A binder for this site had to cover a long stretch of largely nonpolar helical surface while accommodating the polar and charged groups scattered along it. Hydrocarbon side chains reward close packing, whereas polar groups that give up their water need well-placed partners in return. The target was a MarR family winged helix-turn-helix transcriptional regulator from Microtetraspora, and the binder was a 72-residue minibinder with two helices at the interface. All structures and outcomes here were computed, and no binding was measured.

Target sequence: MQGDGQRLAAGLIRLLHAMSAGLDLNPTDFQCYMLLRSAGAMTPGEIAQWLKLATGSVTGLIDRMEARGLVVRDRHPEDRRKVVVRLADPSGSMSAEDNPLGIRDAMTAMHARYSEVELEIIADWLNRLGDTLNEISAGMYRE

Starting binder sequence: MSRRERRRRRRRLVRAFGRTASQVATVLLVLAFFVEEGGDDDDRESRILARILRELARVVTALYRVFPALLR

Predicted complex (target, then binder):
């Protein structure tokens, strides 16, 4: 039986496509943009690993975004032979006015259905689940 | 099925799951960003919601680390 997790994942992927279309970016380029916004400068190899893309696909992605002025290539601060990619304007923002989906209002309405204690329990449960999954995977790779 | 065919299938499945997990985690982090950017400095409710979204993204990433071992 499909669970709540699969419905959530499908909904998030549809949202990704909607947001990227609203910015006239393909979903993969939008994904890279948001990754760089949250993580800062990254090497092409790190981008490929995060996005789960082949290295050649990442090169093309970076070229497209650089041509639009969204990213720039700089030298790696610790190894001048390496390149890092960063946002051209890291202070650029997505605001509620730039988001036609009303994301903040929808999330606030959903939040208002629960007490702060209930929301903290959910956050704690997710934290514990993440730790448990990390412990499971660490055991698998050691054995 | 040959050993070569099994390895190729495993790599395809791992990549497909990884791409989905990466997409899901990205959107969750974007939602957390939108929730926090619009809130005032003392909006605890927005901070809790953003934390939930970031923890869920971390769970998705942790699931990806487990998935290849299940296919070995």
């Amino acid at each position: 039986m499909q669970g709540d997790g699969q419905r959530l994942a499908a909904g998030l992927i549809r949202l990704l496509h909607a947001m990227s279309a609203g910015l006239d970016l393909n979903p993969t380029d939008f994904q890279c943009y948001m990754l760089l916004r949250s993580a800062g400068a990254m090497t092409p190899g790190e981008i490929a690993q995060w996005l789960k893309l082949a290295t050649g696909s990442v090169t093309g992605l970076i070229d497209r975004m650089e041509a639009r002025g969204l990213v720039v290539r700089d030298r790696h601060p610790e190894d001048r032979r390496k390149v890092v990619v960063r946002l051209a304007d890291p202070s650029g923002s997505m605001s509620a006015e730039d988001n036609p989906l009303g994301i903040r209002d929808a999330m606030t309405a959903m939040h208002a259905r629960y007490s702060e204690v209930e929301l903290e329990i959910i956050a704690d449960w997710l934290n514990r689940l993440g730790d448990t999954l990390n412990e499971i995977s660490a055991g698998m790779y050691r054995e | 099925m040959s050993r070569r065919e099994r390895r190729r299938r495993r790599r395809r499945l791992v990549r497909a799951f990884g791409r989905t997990a990466s997409q899901v985690a990205t959107v969750l982090l974007v939602l957390a960003f939108f929730v926090e950017e619009g809130g005032d400095d003392d909006d605890r409710e927005s901070r809790i919601l953003a934390r939930i979204l970031r923890e869920l993204a971390r769970v998705v990433t942790a699931l990806y680390r487990v998935f290849p071992a299940l296919l070995r």

Mutations always refer to the binder. Each variant was made from, and compared with, the current lead, which at first was the starting design.

## Variant 1: R19L/L63V

In mutant R19L/L63V, predicted target binding was diminished. Binder R19, in the first helix, had lain against target K52 and L53, which leucine only grazed. In the second helix, valine at 63 scarcely reached target L133, where leucine had packed. Both replacements were probably too short, although a salt bridge from binder D43 to target R104 also disappeared. The starting design remained the lead.

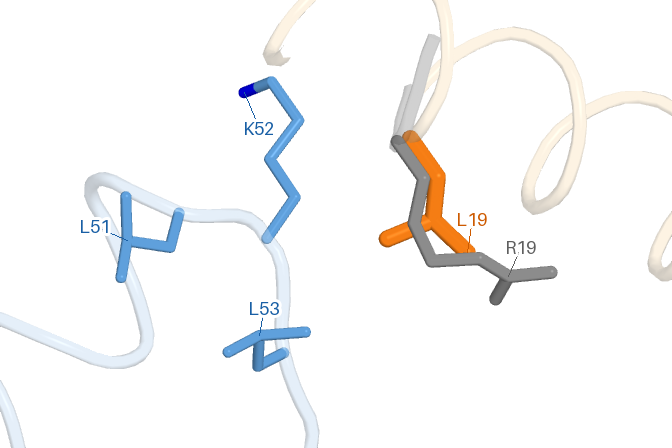
R19L beside target L51, K52 and L53, with the old side chain gray, the new one orange and target residues blue. In every panel, a dashed line is a polar contact in that particular model; the discussion ignores those that don't recur across predictions.

## Variant 2: I48K/V66S

With I48K/V66S, the modelled binder held the target far less firmly. Both sites lay in the second helix. Binder I48 had packed against target E116, L119 and E120, but lysine made only glancing contact, despite the nearby acids. Serine at 66 largely gave up valine's contact with target S137 and M140, and binder R44 lost its salt bridge to target E120. Nonpolar packing apparently mattered more than a possible charge match, and the pair was discarded.

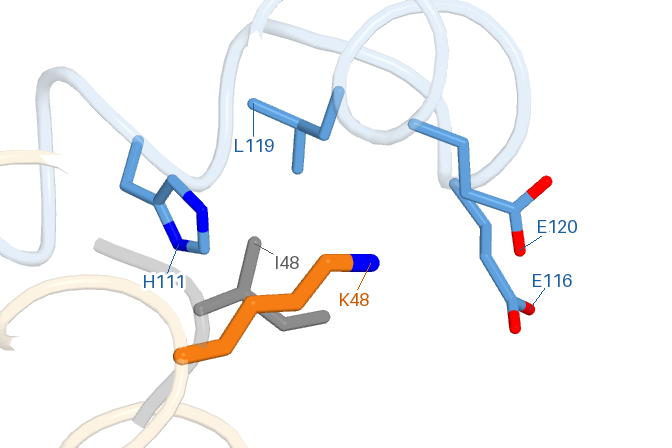
I48K with target H111, E116, L119 and E120.

## Variant 3: V30S/R51Y

V30S/R51Y amounted to a downgrade in predicted binding. Binder V30, in the first helix, had rested on target M19 and M34, while the smaller, polar serine retained only M34. Tyrosine at 51 kept arginine's contact with target A123 and added a hydrogen bond to target N127. That bond may have been too little to repay the poorer cover of the methionines. Neither mutation was kept.

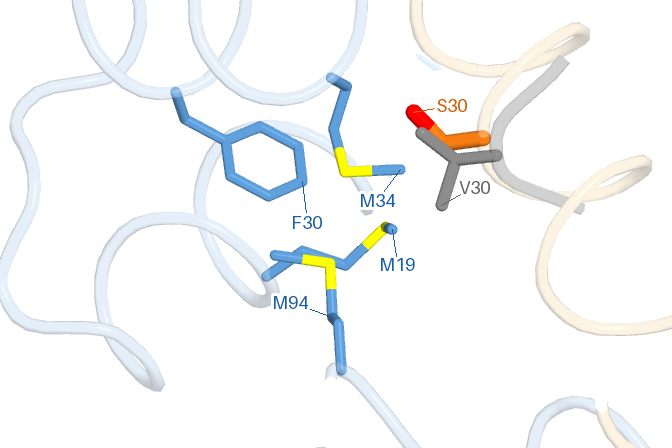
V30S among target M19, F30, M34 and M94.

## Variant 4: E36Q/L53M

Variant E36Q/L53M showed essentially no change in computed affinity. Binder position 36 made no lasting target contact as either glutamate or glutamine. In the second helix, methionine at 53 packed on target M107 as leucine had, suggesting that either nonpolar side chain could serve. The lead was unchanged.

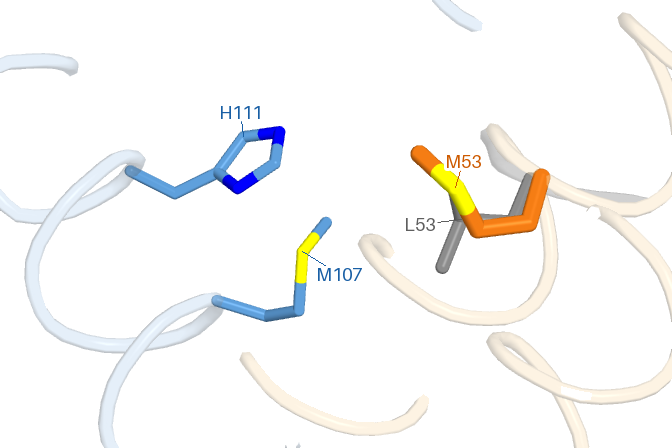
L53M near target M107 and H111.

## Variant 5: F33W/E45R

Compared with the current lead, F33W/E45R was predicted to enhance affinity. Binder F33, late in the first helix, had contacted target R37 and M94. The broader tryptophan ring kept R37 and exchanged M94 for target M34, S95 and A96.

Early in the second helix, binder E45 had hardly engaged target H111 and E116. Arginine hydrogen-bonded to the backbone of target H111 and Y114 and packed on target L119. It can donate hydrogen bonds to backbone carbonyls, as ionized glutamate cannot, and its charge plausibly suited this acidic neighborhood. Either mutation could have contributed. Although the binder's D43 salt bridge was lost, this variant became the lead.

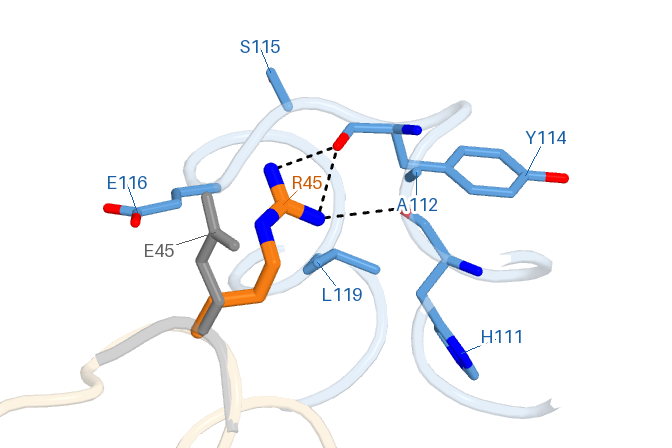
E45R with target H111, Y114, E116 and L119.

## Variant 6: L31N/R44K

Mutant L31N/R44K had weaker predicted binding. Binder L31, in the first helix, had spanned target L15 and I103; asparagine touched only I103 and put an amide in nonpolar surroundings, probably at a cost in desolvation. Lysine at 44 kept arginine's salt bridge to target E120 but merely packed against target E116, the other former partner. The binder's D43 salt bridge returned, yet the variant was set aside.

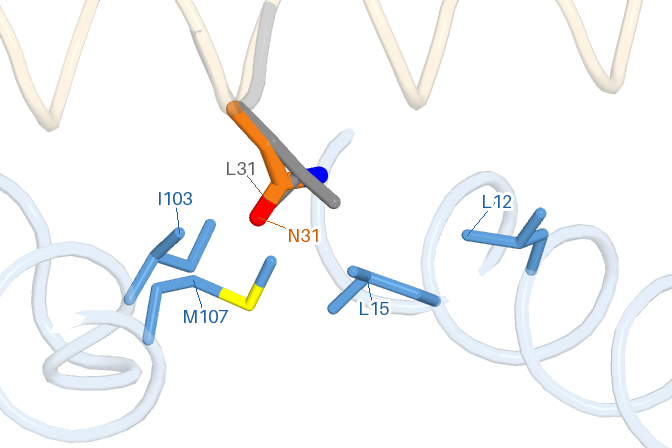
L31N among target L12, L15, I103 and M107.

## Variant 7: L31V/A62V

With L31V/A62V, the binder was expected to hold the target about as firmly. Valine at 31 also lost target L15, but packed on target I103 and M107. Valine at 62 extended alanine's contact with target L133 to N134. The comparison with asparagine suggested that nonpolar character at 31 mattered more than reaching L15, though the accompanying mutations differed. The lead stood.

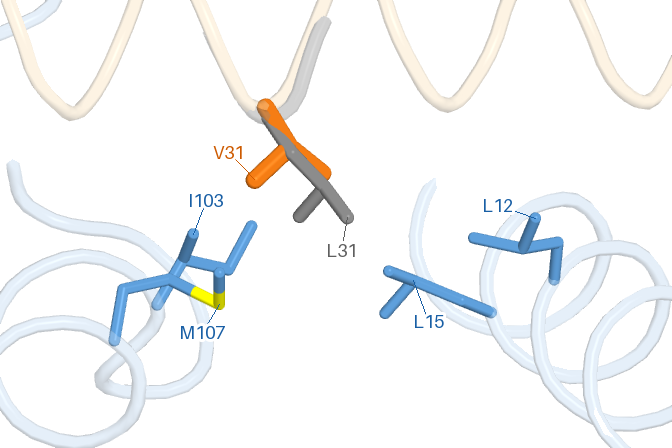
L31V with target L12, L15, I103 and M107.

## Variant 8: S22Q/I52V

S22Q/I52V was a step down in modelled binding. Binder S22, in the first helix, had hydrogen-bonded to target Q31 through both backbone and side chain, bonded to the backbone of target W50, and packed on target L51. The longer glutamine bonded to and packed on W50 but abandoned Q31. Shortening binder I52 to valine preserved contact with target I122 and A123 while losing L119. Either loss could have been responsible, and neither mutation was retained.

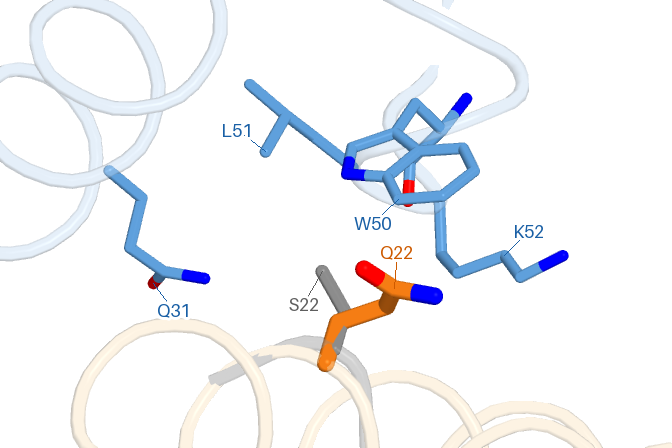
S22Q beside target Q31, W50, L51 and K52.

## Variant 9: S22M/R45Y

Variant S22M/R45Y gave a loss in computed affinity. Methionine at 22 lay against target W50 and K52 without any of serine's hydrogen bonds. Tyrosine at 45 packed on target H111, S115, E116 and L119, but lacked arginine's bonds to the target backbone. At both sites, added packing seemed a poor substitute for directed polar contacts. The lead stayed as it was.

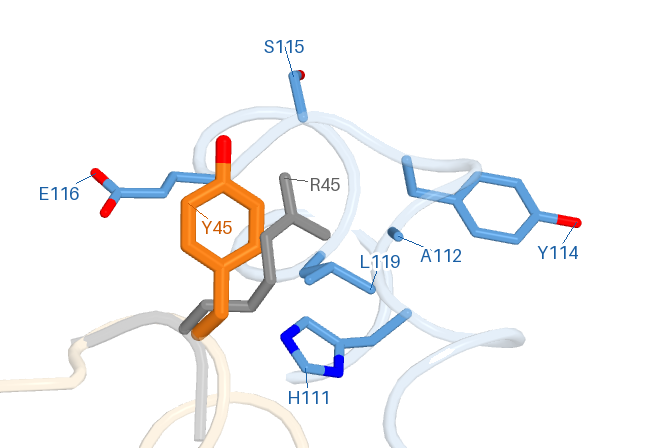
R45Y with target H111, Y114, S115, E116 and L119.

## Variant 10: L49I/Y64Q

Relative to the current lead, L49I/Y64Q was predicted to increase affinity. The direct contacts of these second-helix residues did not explain why: isoleucine at 49 kept target H111 but lost L119, and glutamine at 64 only brushed target K52, on which tyrosine had packed.

Elsewhere, target R104 gained a salt bridge from binder D43 and hydrogen bonds from binder S46 and the backbone of binder V35. A subtle repositioning may have favored this polar cluster, outweighing lost contacts from binder R65 to target N134 and from binder V66 to target M140. Both mutations were carried forward in the new lead.

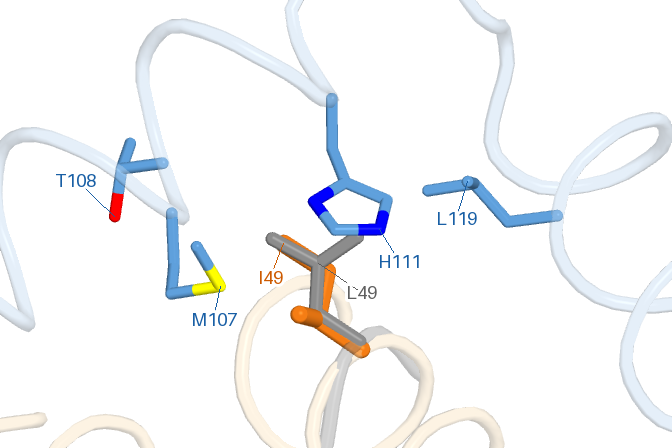
L49I near target M107, T108, H111 and L119.

## Variant 11: F34Y/I48L

In mutant F34Y/I48L, predicted binding was preserved. Tyrosine at 34, late in the first helix, retained phenylalanine's contacts with target A96, N99 and I103 and added P100. Leucine at 48 packed on target E116, L119 and E120 as isoleucine had. Unlike lysine, it kept a branched hydrocarbon there, which appeared sufficient. The lead was not replaced.

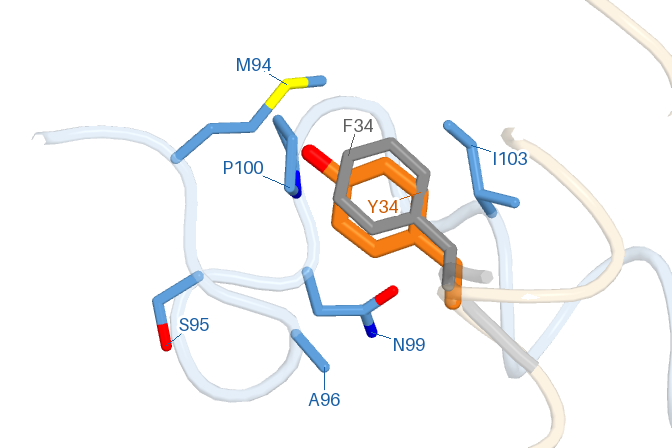
F34Y with target A96, N99, P100 and I103.

## Variant 12: V30P/P68F

With V30P/P68F, the binder held the target less firmly in the prediction. Proline at 30, like serine earlier, kept target M34 but lost M19. It also lacks the backbone NH that a helix needs, and distortion might explain why binder S22 lost its hydrogen bonds to target Q31. Position 68 made only marginal contact with target Y141 as either proline or phenylalanine. The pair was dropped.

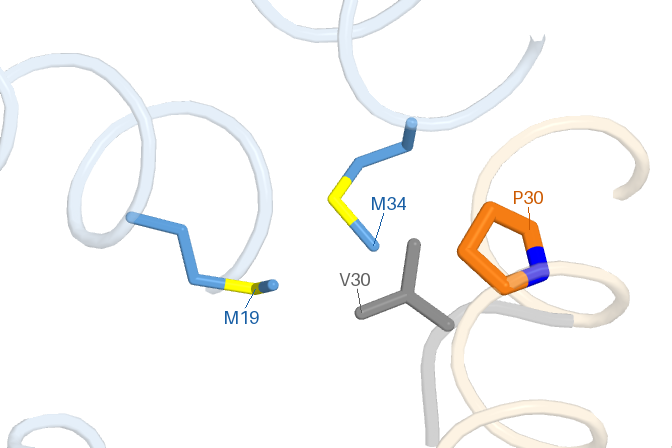
V30P beside target M19 and M34.

## Variant 13: R65T/R72Y

R65T/R72Y was roughly neutral for computed binding. Binder position 65, late in the second helix, kept its backbone-mediated hydrogen bond to target Y141, and threonine added a bond to target S137 without evident benefit. Terminal residue 72 had no persistent target contact in either form. The lead was unchanged.

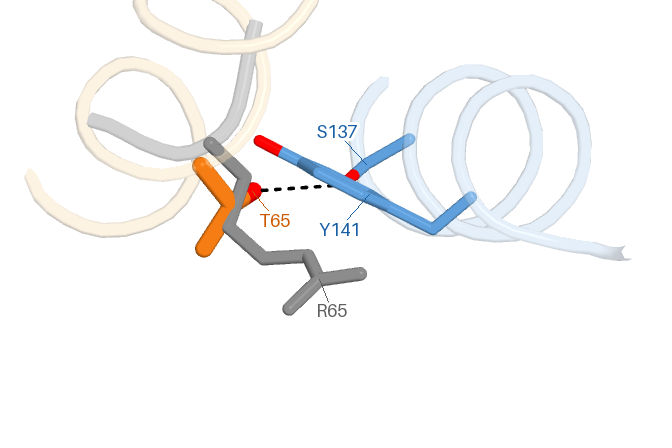
R65T with target S137 and Y141.

## Variant 14: S22T/L31M

Variant S22T/L31M lost predicted affinity. Threonine at 22 still packed on target L51 but, despite its hydroxyl, made none of serine's hydrogen bonds to target Q31 and W50. Its extra methyl may have prevented the necessary geometry. Methionine at 31 retained target L15 and I103 and added M107, so position 22 was the likelier cause. Neither mutation was adopted.

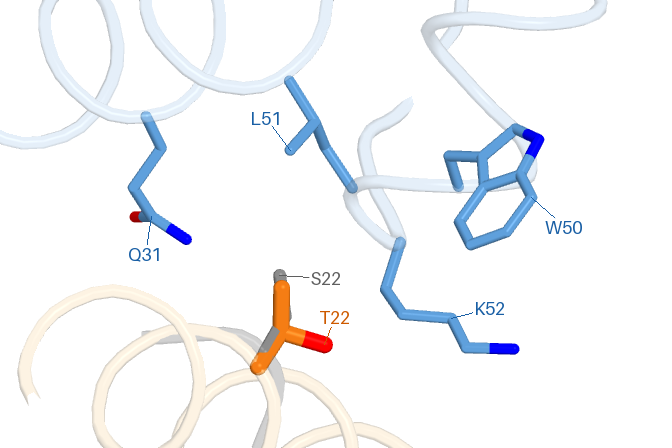
S22T among target Q31, W50, L51 and K52.

## Variant 15: F34Y/E37D

Compared with the current lead, F34Y/E37D was expected to leave affinity about the same. This time tyrosine at 34 kept only target I103, losing A96 and N99. The shorter aspartate at binder position 37 also withdrew from target A96, which glutamate had touched. These contacts therefore seemed dispensable, and the lead stood.

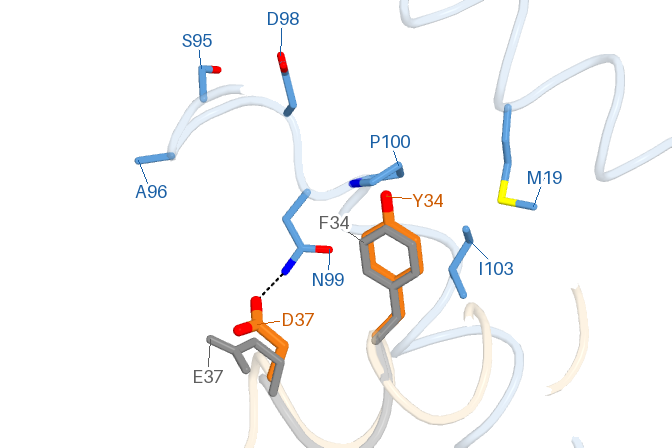
F34Y and E37D near target S95, A96, N99 and I103.

## Variant 16: Q23N/F34Y

In mutant Q23N/F34Y, modelled binding was diminished. Binder Q23, in the first helix, had packed on target I13, L16 and Q31. Asparagine lost I13, kept L16 and hydrogen-bonded to Q31, while binder S22 lost its side-chain bond to that same glutamine. Tyrosine at 34 again retained only target I103. Because F34Y had appeared in neutral variants, Q23N was the more probable cause, perhaps by competing with S22. The variant was not kept.

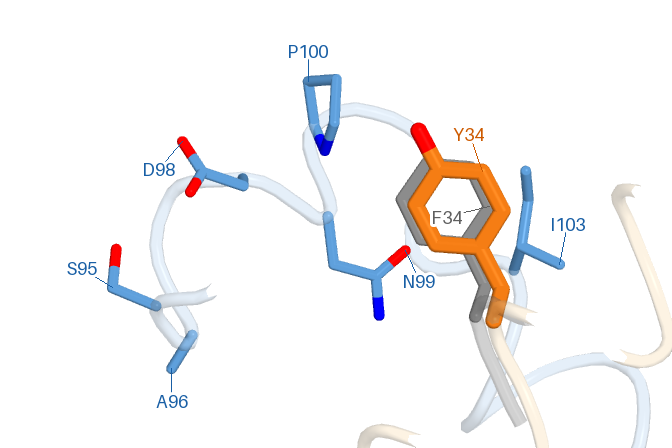
F34Y with target S95, A96, N99 and I103.

## Variant 17: V27L/A62K

With V27L/A62K, the binder's predicted hold on the target loosened. Binder V27, in the first helix, had nestled among target L12, L15, L16 and M19; leucine, although larger, lost M19. Lysine at 62 contacted target L133 and N134, as the tolerated valine had, but brought a charge close to nonpolar surface. Altered shape at 27 or charge at 62 could have been responsible. The lead was retained.

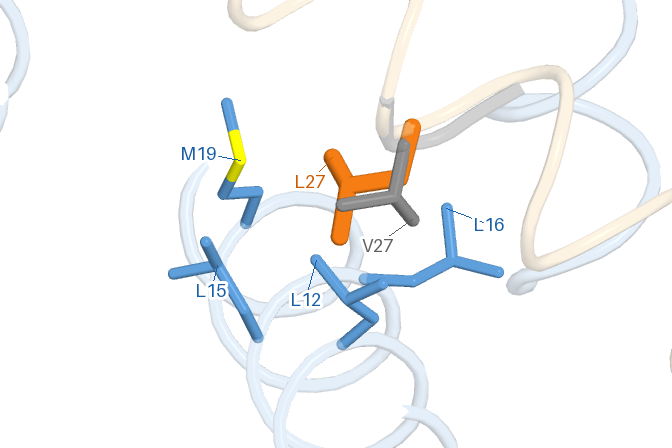
V27L among target L12, L15, L16 and M19.

## The design and its site

The best design was variant 10, carrying F33W/E45R/L49I/Y64Q. Its predicted binding was far better than that of the starting design, and its interface was modelled with confidence.

Final binder sequence: MSRRERRRRRRRLVRAFGRTASQVATVLLVLAWFVEEGGDDDDRRSRIIARILRELARVVTALQRVFPALLR

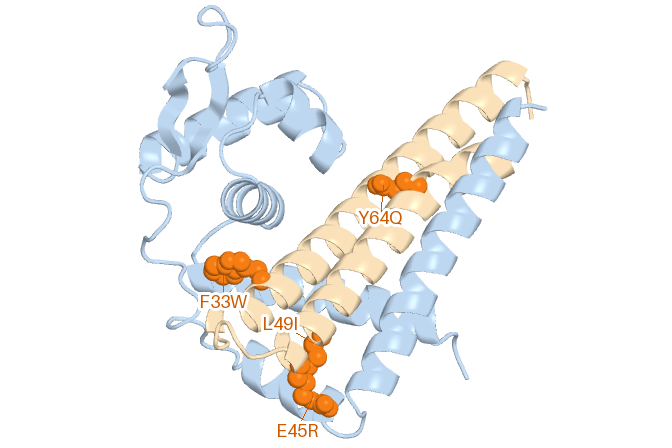
The final complex, with the target pale blue, the binder pale orange and side chains that differ from the start shown as orange spheres.

Since mutations came in pairs, preferences at single positions remained inferences. The predictions favored well-fitted nonpolar side chains along both binder helices: valines at 27 and 30 against the surface around target M19, leucine or valine at 31 against target I103, and isoleucine or leucine at 48 and isoleucine at 52 around target L119. Binder L63 and V66 continued this packing toward target L133 and S137. Aromatic rings suited binder positions 33 and 34, with tryptophan at 33 in the best design.

Among polar contacts, the predictions favored serine at 22, supported by glutamine at 23, facing target Q31 and W50. They also favored arginines at 19, 44 and 45, reaching respectively the region of target K52, the acids E116 and E120, and the backbone of H111 and Y114. Binder D43 and S46 complemented target R104, while binder positions 36, 53, 65 and 72 tolerated the changes tried. The changes to avoid, by these predictions, were anything larger than serine at 22, proline within the first helix, and polar or charged replacements in the nonpolar packing surface.